# Substitutions in a nanobody designed against an MmcQ/YjbR family protein

The nanobody covered a largely helical surface of a bacterial MmcQ/YjbR family DNA-binding protein, where acidic side chains lay among nonpolar ones. All structures were predicted, and the binding outcomes were computed from them rather than measured.

Target sequence: MAKAKRHTPRKTKAKRGVNYARVQEIARELPGVEDSTSYGTPALKVRGTLLARLKEDGETLVLKTTFTDRELLLGAAPDVFYLTDHYLKYPWILVRLPQIDESFLRELMAEAWQLSAPASLVKEREKG

Starting nanobody: QVQLVESGGGLVQAGDSLRLSCAASGLNFREIVMGWFRQAPGREREFVASIGYDGDTNYGTDSVKGRFAISRDNAKNTMYLQMNSLKPEDTAVYYCAARSLDPSAPKPIYWGQGTQVTVSS

Co-folded model of the target and the binder:
């Protein structure tokens, strides 16, 4: 692939969007991630620790993050990211899957994995 | 090399205004979100406000809404925080932060060194 300049001038939604099946495919690339359930909906865990879960609407992913990154992301793309009062005190962000670019979701999932995975597993991946 | 340089802090009296600036270099300014955090002595760092490239904003506490306004000048790679009607409880070190939205870029959240704002009663 030629080295093309990456450019997203309007945080546009053209050709964007993922469904949960695609989320699961991305998750399979991360060491130790398993499909599971949480509160009656599909979830992703790494070695038993919750990394993400699908909301009951089938289109919103609850994803592990840091408080700092969450607040920055909410300012950047409110059409993609949001928060409800339930999550205010917990380090999670809500992602509207139909609105997110797949490449950015992949990055966020890798970060969520790094926050959730055991230190030994994180260390193995950093040996890249 | 990424640099975030804050300026505009100082000692002021209650009721005064200040304008903080954060000049960014070493990043593709078009694809970053910028924000302000503050930390008072003995307290945890607190989110103040953030702004995306297209001007979307997020504000932290109700105590700053209506008094503080975040903005950015994309031509100058600079973010601002206009702080009006300052109160002693606004006393803190104010930190500039930046996060890249480009999946191909390094992904740390970058921090400035901070600028002190002191509001005397």
């Amino acid at each position: 692939m030629a080295k093309a300049k990456r450019h997203t001038p309007r945080k546009t939604k053209a050709k964007r969007g993922v469904n949960y099946a695609r989320v699961q495919e991305i998750a399979r690339e991360l060491p130790g991630v398993e499909d599971s359930t949480s509160y009656g909906t599909p979830a992703l865990k790494v070695r038993g620790t919750l990394l993400a879960r699908l909301k009951e609407d089938g289109e919103t992913l609850v994803l592990k993050t840091t408080f700092t990154d969450r607040e920055l992301l909410l300012g950047a793309a409110p059409d993609v990211f949001y928060l409800t009062d339930h999550y205010l005190k917990y380090p999670w962000i809500l992602v509207r899957l139909p609105q997110i670019d797949e490449s950015f979701l992949r990055e966020l999932m890798a970060e969520a994995w790094q926050l959730s995975a055991p230190a030994s597993l994180v260390k193995e991946r950093e040996k890249g | 090399q990424v640099q975030l340089v804050e300026s505009g802090g100082g000692l002021v009296q209650a009721g005064d205004s200040l304008r903080l600036s954060c000049a960014a270099s070493g990043l593709n300014f078009r694809e970053i979100v910028m924000g302000w955090f503050r930390q008072a002595p003995g307290r945890e760092r607190e989110f103040v406000a953030s702004i995306g490239y297209d001007g979307d904003t997020n504000y932290g506490t109700d105590s700053v809404k209506g008094r503080f306004a975040i903005s950015r000048d994309n031509a100058k790679n600079t973010m601002y925080l206009q702080m009006n009607s300052l109160k002693p409880e606004d006393t803190a070190v104010y930190y500039c932060a930046a996060r890249s939205l480009d999946p191909s870029a390094p992904k740390p959240i970058y921090w400035g060194q901070g600028t002190q704002v002191t509001v005397s009663s």

Residues were numbered sequentially along each chain, not by an antibody scheme. Each trial was built on and compared with the reference, the best design up to that point.

## Trial 1: R99T and I109L

Under R99T and I109L, interaction with the target was predicted to be strongly disfavoured. In the binder's CDR3, R99 had formed salt bridges with target D69, E107 and E111, and both it and I109 had rested against target D69 and L72. The variant could not be placed reliably. Losing a positive charge beside an acidic patch was a plausible cause, although I109L may have contributed.

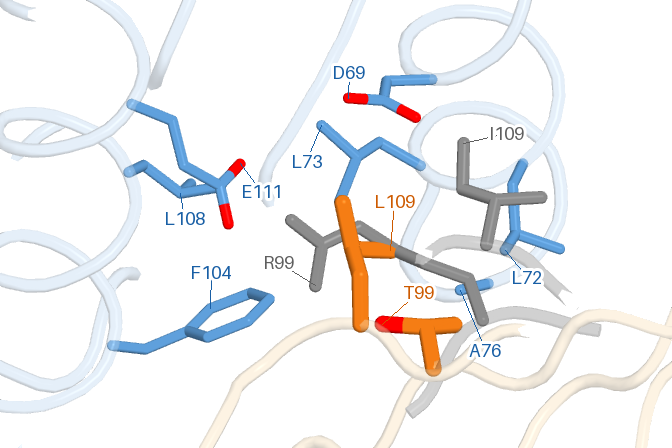
R99T and I109L near target D69, L72 and E111, with old side chains grey, new ones orange and target residues blue. The close-ups each come from a single predicted structure, whose polar contacts are dashed; the text counts only contacts that most of the models share.

## Trial 2: G35N and T57N

If tested, G35N with T57N was expected to come out far behind the reference. Binder G35 in CDR1 had only grazed target L72, and T57 in CDR2 had made no consistent contact. No dependable binding mode emerged. Asparagine may have needed more room than position 35 offered, but the substitutions were not separated.

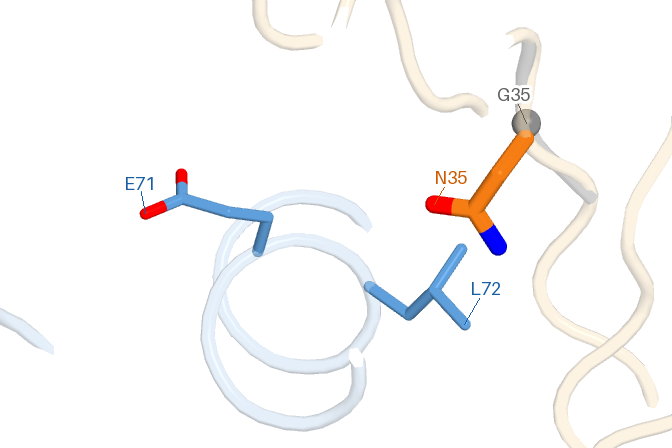
G35N laid onto the earlier design's pose, beside target E71 and L72.

## Trial 3: R30Y and D56T

Predicted affinity for the R30Y and D56T variant went down. Binder position 30 in CDR1 made no lasting contact with either side chain, while position 56 in CDR2 stayed against target P78. Elsewhere, binder S50 and N58 lost their hydrogen bonds to the target E71 backbone, and S50 no longer packed against target L72, suggesting an indirect disturbance of CDR2.

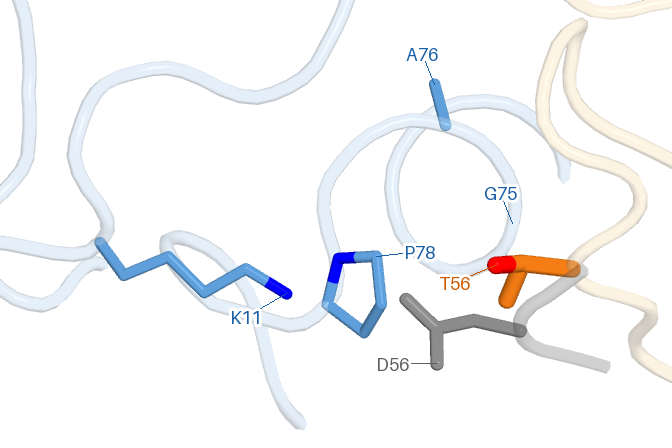
D56T with target G75, A76 and P78.

## Trial 4: L101I

The prediction made L101I a loser for binding the target. Binder L101 in CDR3 had lain against target A76 and F104, whereas the variant's placement was uncertain. Isoleucine is similar in size and hydrophobicity but branches closer to the backbone, so shape probably mattered here.

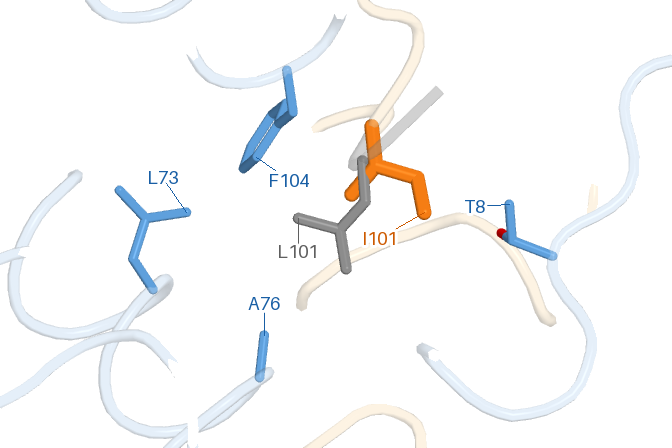
L101I superimposed on the earlier design's pose, near target L73, A76 and F104.

## Trial 5: V33L

With V33L, the modelled interaction was heavily disfavoured. Binder V33 in CDR1 had fitted against target L72 and A76, and no convincing complex was obtained with leucine. The longer side chain may have held the binder away from the helix.

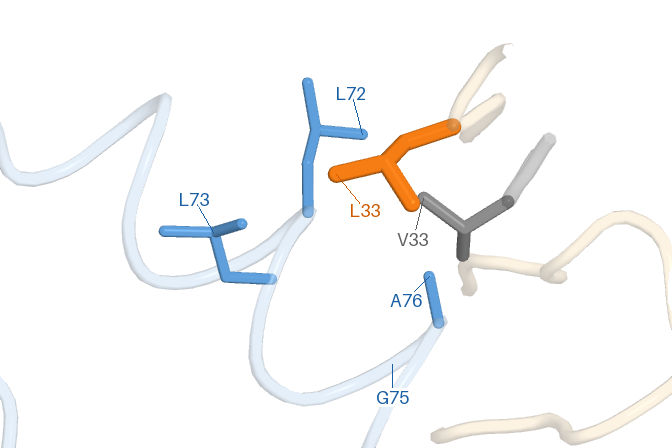
V33L beside target L72, L73, G75 and A76.

## Trial 6: R30L, G52D, N58Y and I109R

The combination of R30L, G52D, N58Y and I109R was expected to finish far behind the reference. Binder R30 had lacked a stable contact, G52 had brushed target G75 and A76, and I109 had packed against target D69 and L72. Binder N58 had touched target L74 and hydrogen-bonded to both the side chain and backbone of target E71. The variant had no trustworthy pose. New charges at positions 52 and 109 may have been hard to accommodate, but no single substitution could be blamed.

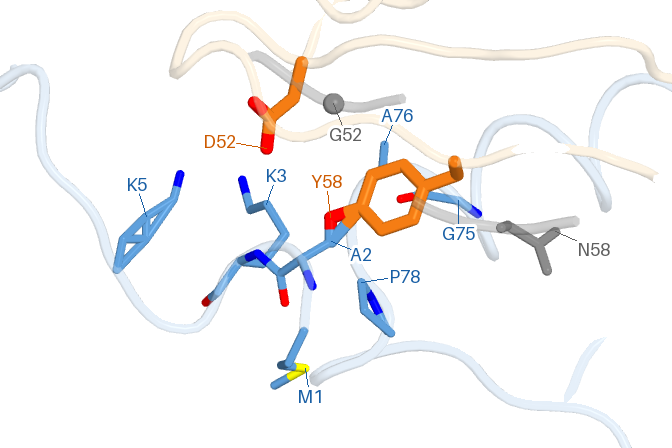
N58Y and G52D with target residues including M1, G75, A76 and P78.

## Trial 7: E31S, Y53W, D56S and N58Y

Predicted affinity for the E31S, Y53W, D56S and N58Y variant went up, and it became the reference. Binder positions 31 and 53 had no regular partner before or after, and S56 kept the contact with target P78. Binder Y58 exchanged the asparagine's hydrogen bonds for packing against target M1, E71 and L74. The broad aromatic ring may have helped, as may the removal of negative charge near an acidic surface, but neither effect was isolated.

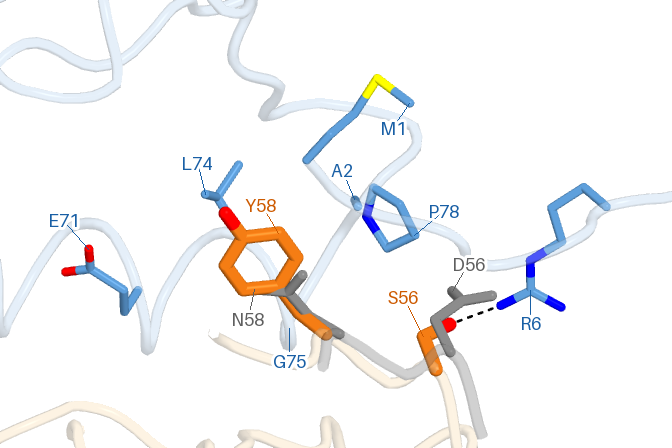
N58Y and D56S near target M1, E71, L74 and P78.

## Trial 8: S56N and R99L

S56N with R99L was computed to be a heavy loser for binding. Binder S56 had adjoined target P78, while R99 had lain along target D69, L72 and F104 and paired with the charges of D69, E107 and E111. The variant's orientation was unresolved. Leucine cannot form salt bridges, which again pointed to the arginine's charge, although S56N was a confounding change.

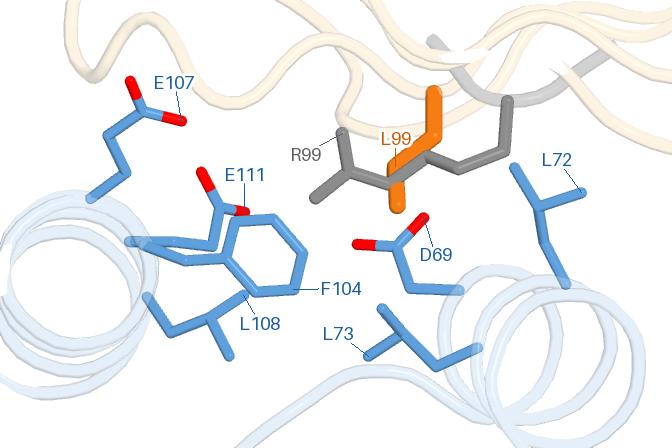
R99L among target D69, L72, F104, E107 and E111.

## Trial 9: G52A

Under G52A, interaction with the target was predicted to be sharply disfavoured. In the reference, binder G52 in CDR2 had shared a main-chain hydrogen bond with target G75. The alanine variant could not be positioned with confidence. Such a close approach probably left no space for even a methyl group, or required a backbone conformation suited to glycine.

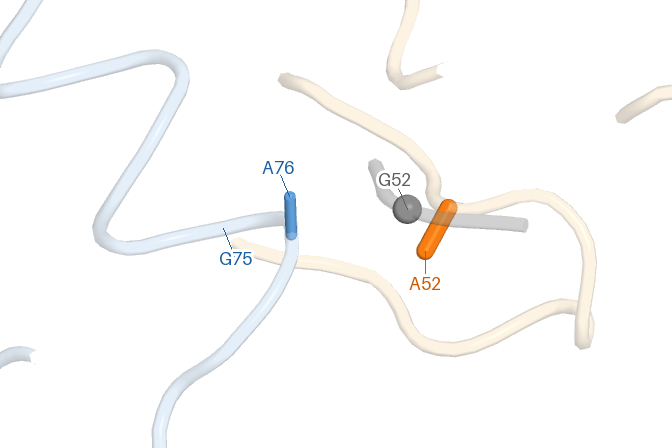
G52A opposite target G75 and A76.

## Trial 10: D54S and P108I

If tested, D54S with P108I was expected to come out far ahead of the reference, and both substitutions were carried forward. Binder D54 in CDR2 had marginally contacted target R6, as P108 in CDR3 had target E107 and E111. Neither replacement engaged the target consistently. Binder S56 gained a hydrogen bond to the target G75 backbone, while binder F37 lost packing with target L72, and binder R99 with target L72 and F104. These shifts did not readily explain so large a gain.

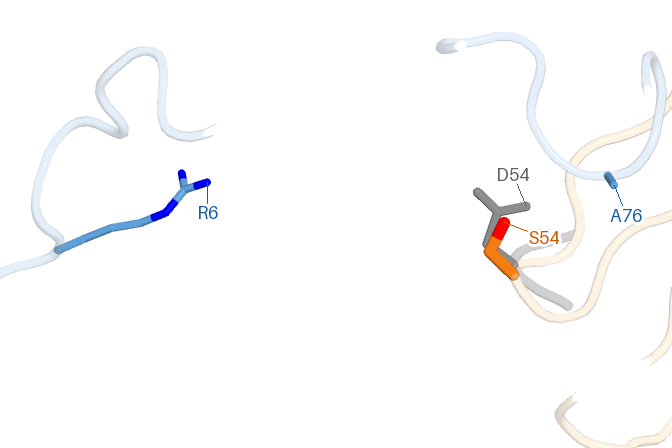
D54S with target R6 and A76.

## Trial 11: S50Y and T57G

Predicted affinity for the S50Y and T57G variant fell steeply. Binder S50 in CDR2 had sat against target L72 and hydrogen-bonded to the backbone of target E71 and G75, whereas T57 had only skimmed G75. No reliable arrangement was found. Tyrosine was probably too bulky for the serine's place, and glycine may also have loosened CDR2.

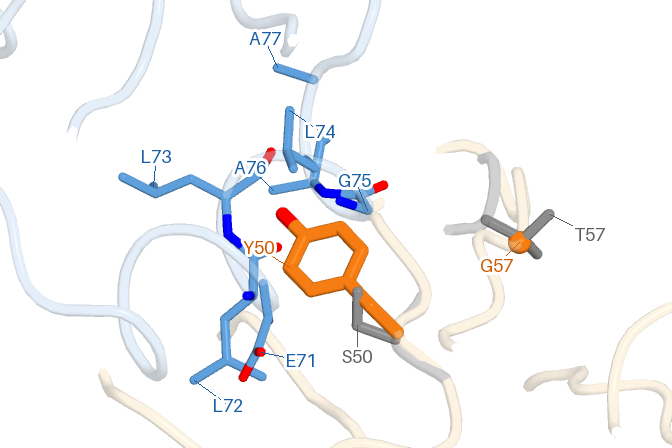
S50Y and T57G overlaid on the earlier design's pose, along target E71 to A77.

## Trial 12: Y58R

The modelling marked Y58R as a loser for binding, by a wide margin. Binder Y58 in CDR2 had covered target E71 and L74. Arginine formed a salt bridge with E71 and packed against L74 and G75, and binder I109 gained contact with target D69. However, the main-chain hydrogen bond between binder G52 and target G75 disappeared. The new charge pair apparently did not compensate for losing that bond and the aromatic ring.

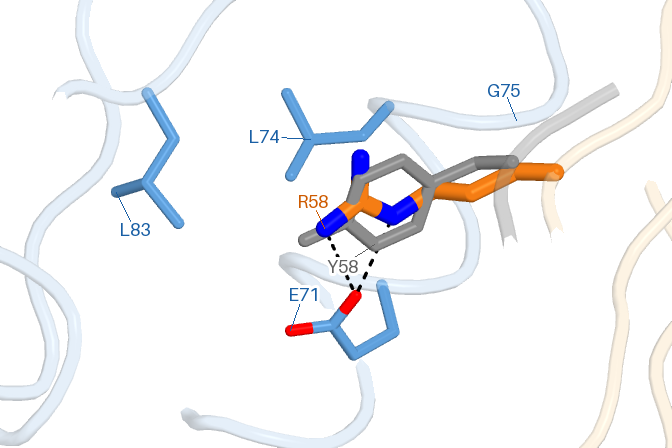
Y58R beside target E71, L74, G75 and L83.

## Trial 13: S56V

With S56V, the computed interaction was strongly disfavoured. Binder S56 in CDR2 had hydrogen-bonded to the backbone of target G75 and A76, and valine preserved only its packing against target P78. Binder Y58 and I109 gained contacts with target G75 and D69, respectively, while binder P103 parted from target S103. The serine hydroxyl seemed more valuable than added nonpolar surface.

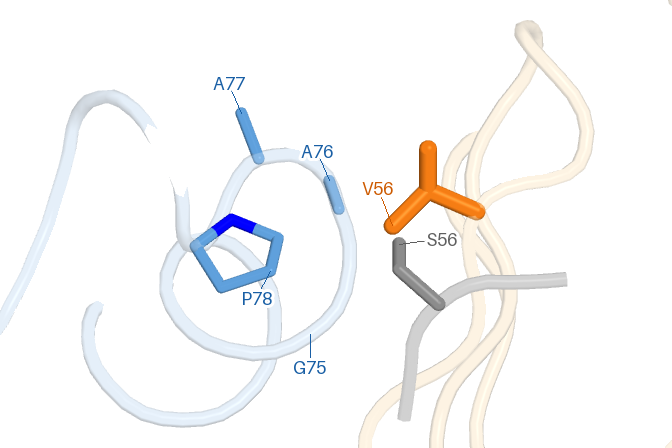
S56V next to target G75, A76, A77 and P78.

## Trial 14: V33A

V33A was expected to finish ahead of the reference, and was retained. Binder V33 in CDR1 had met target L72 and A76, whereas alanine reached only L72. The contacts alone did not explain the gain, but together with V33L it suggested that a smaller residue eased the fit against the helix.

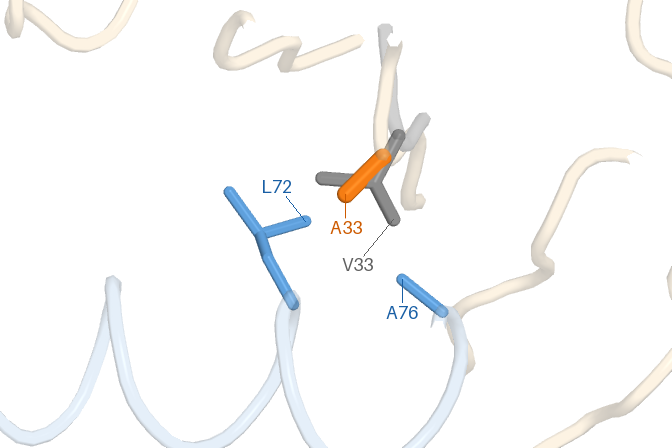
V33A facing target L72 and A76.

## Trial 15: A33I and R99P

Predicted affinity for the A33I and R99P variant dropped greatly. Binder A33 had contacted target L72, and R99 had formed salt bridges with target D69 and E111. The variant yielded no credible pose. Crowding at position 33, loss of charge and proline's constraint on the CDR3 backbone were all possible causes.

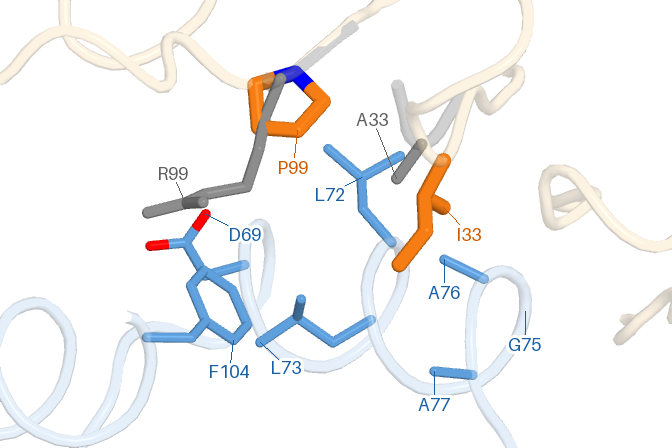
R99P and A33I mapped onto the earlier design's pose, near target D69, L72, A76 and F104.

## The final design and the target's preferences

The best design came from trial 14 and carried E31S, V33A, Y53W, D54S, D56S, N58Y and P108I. Its interface was modelled with confidence, and its predicted binding was far better than that of the starting nanobody.

Final sequence: QVQLVESGGGLVQAGDSLRLSCAASGLNFRSIAMGWFRQAPGREREFVASIGWSGSTYYGTDSVKGRFAISRDNAKNTMYLQMNSLKPEDTAVYYCAARSLDPSAPKIIYWGQGTQVTVSS

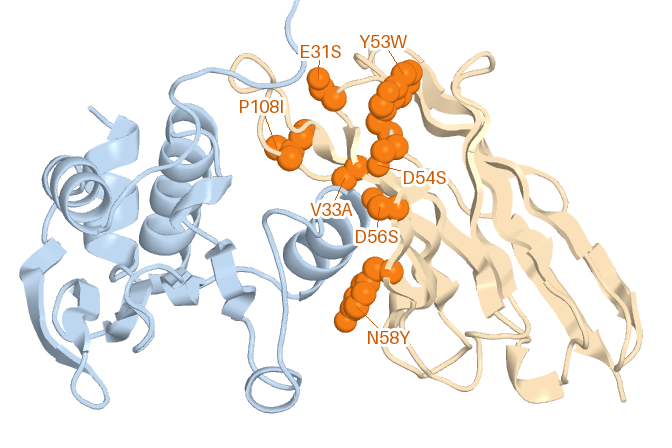
The whole final complex, with the target pale blue, the binder pale orange and side chains that differ from the start as orange spheres.

The predictions favoured small binder residues against the target helix around E71 to A76: alanine at 33, glycine at 52, and serines at 50 and 56 that hydrogen-bonded to the target backbone. At binder position 58, tyrosine lying against target E71 and L74 was preferred to arginine, despite the latter's salt bridge.

In CDR3, they favoured leucine over isoleucine at 101, against target F104, and retention of R99 opposite target D69 and E111. Every variant lacking that arginine fared far worse, although each carried another substitution. Binder K107 lay against target E107 and E111, and binder P103 against target S103. Binder I109 and framework residues F37, F47 and W111 together covered target T68, E71 and L72, though none of these supporting positions was varied alone.

Overall, the predictions argued against adding bulk at binder positions 33, 52 and probably 35 and 50, replacing the serine at 56 with a branched nonpolar residue, or removing the positive charge at 99.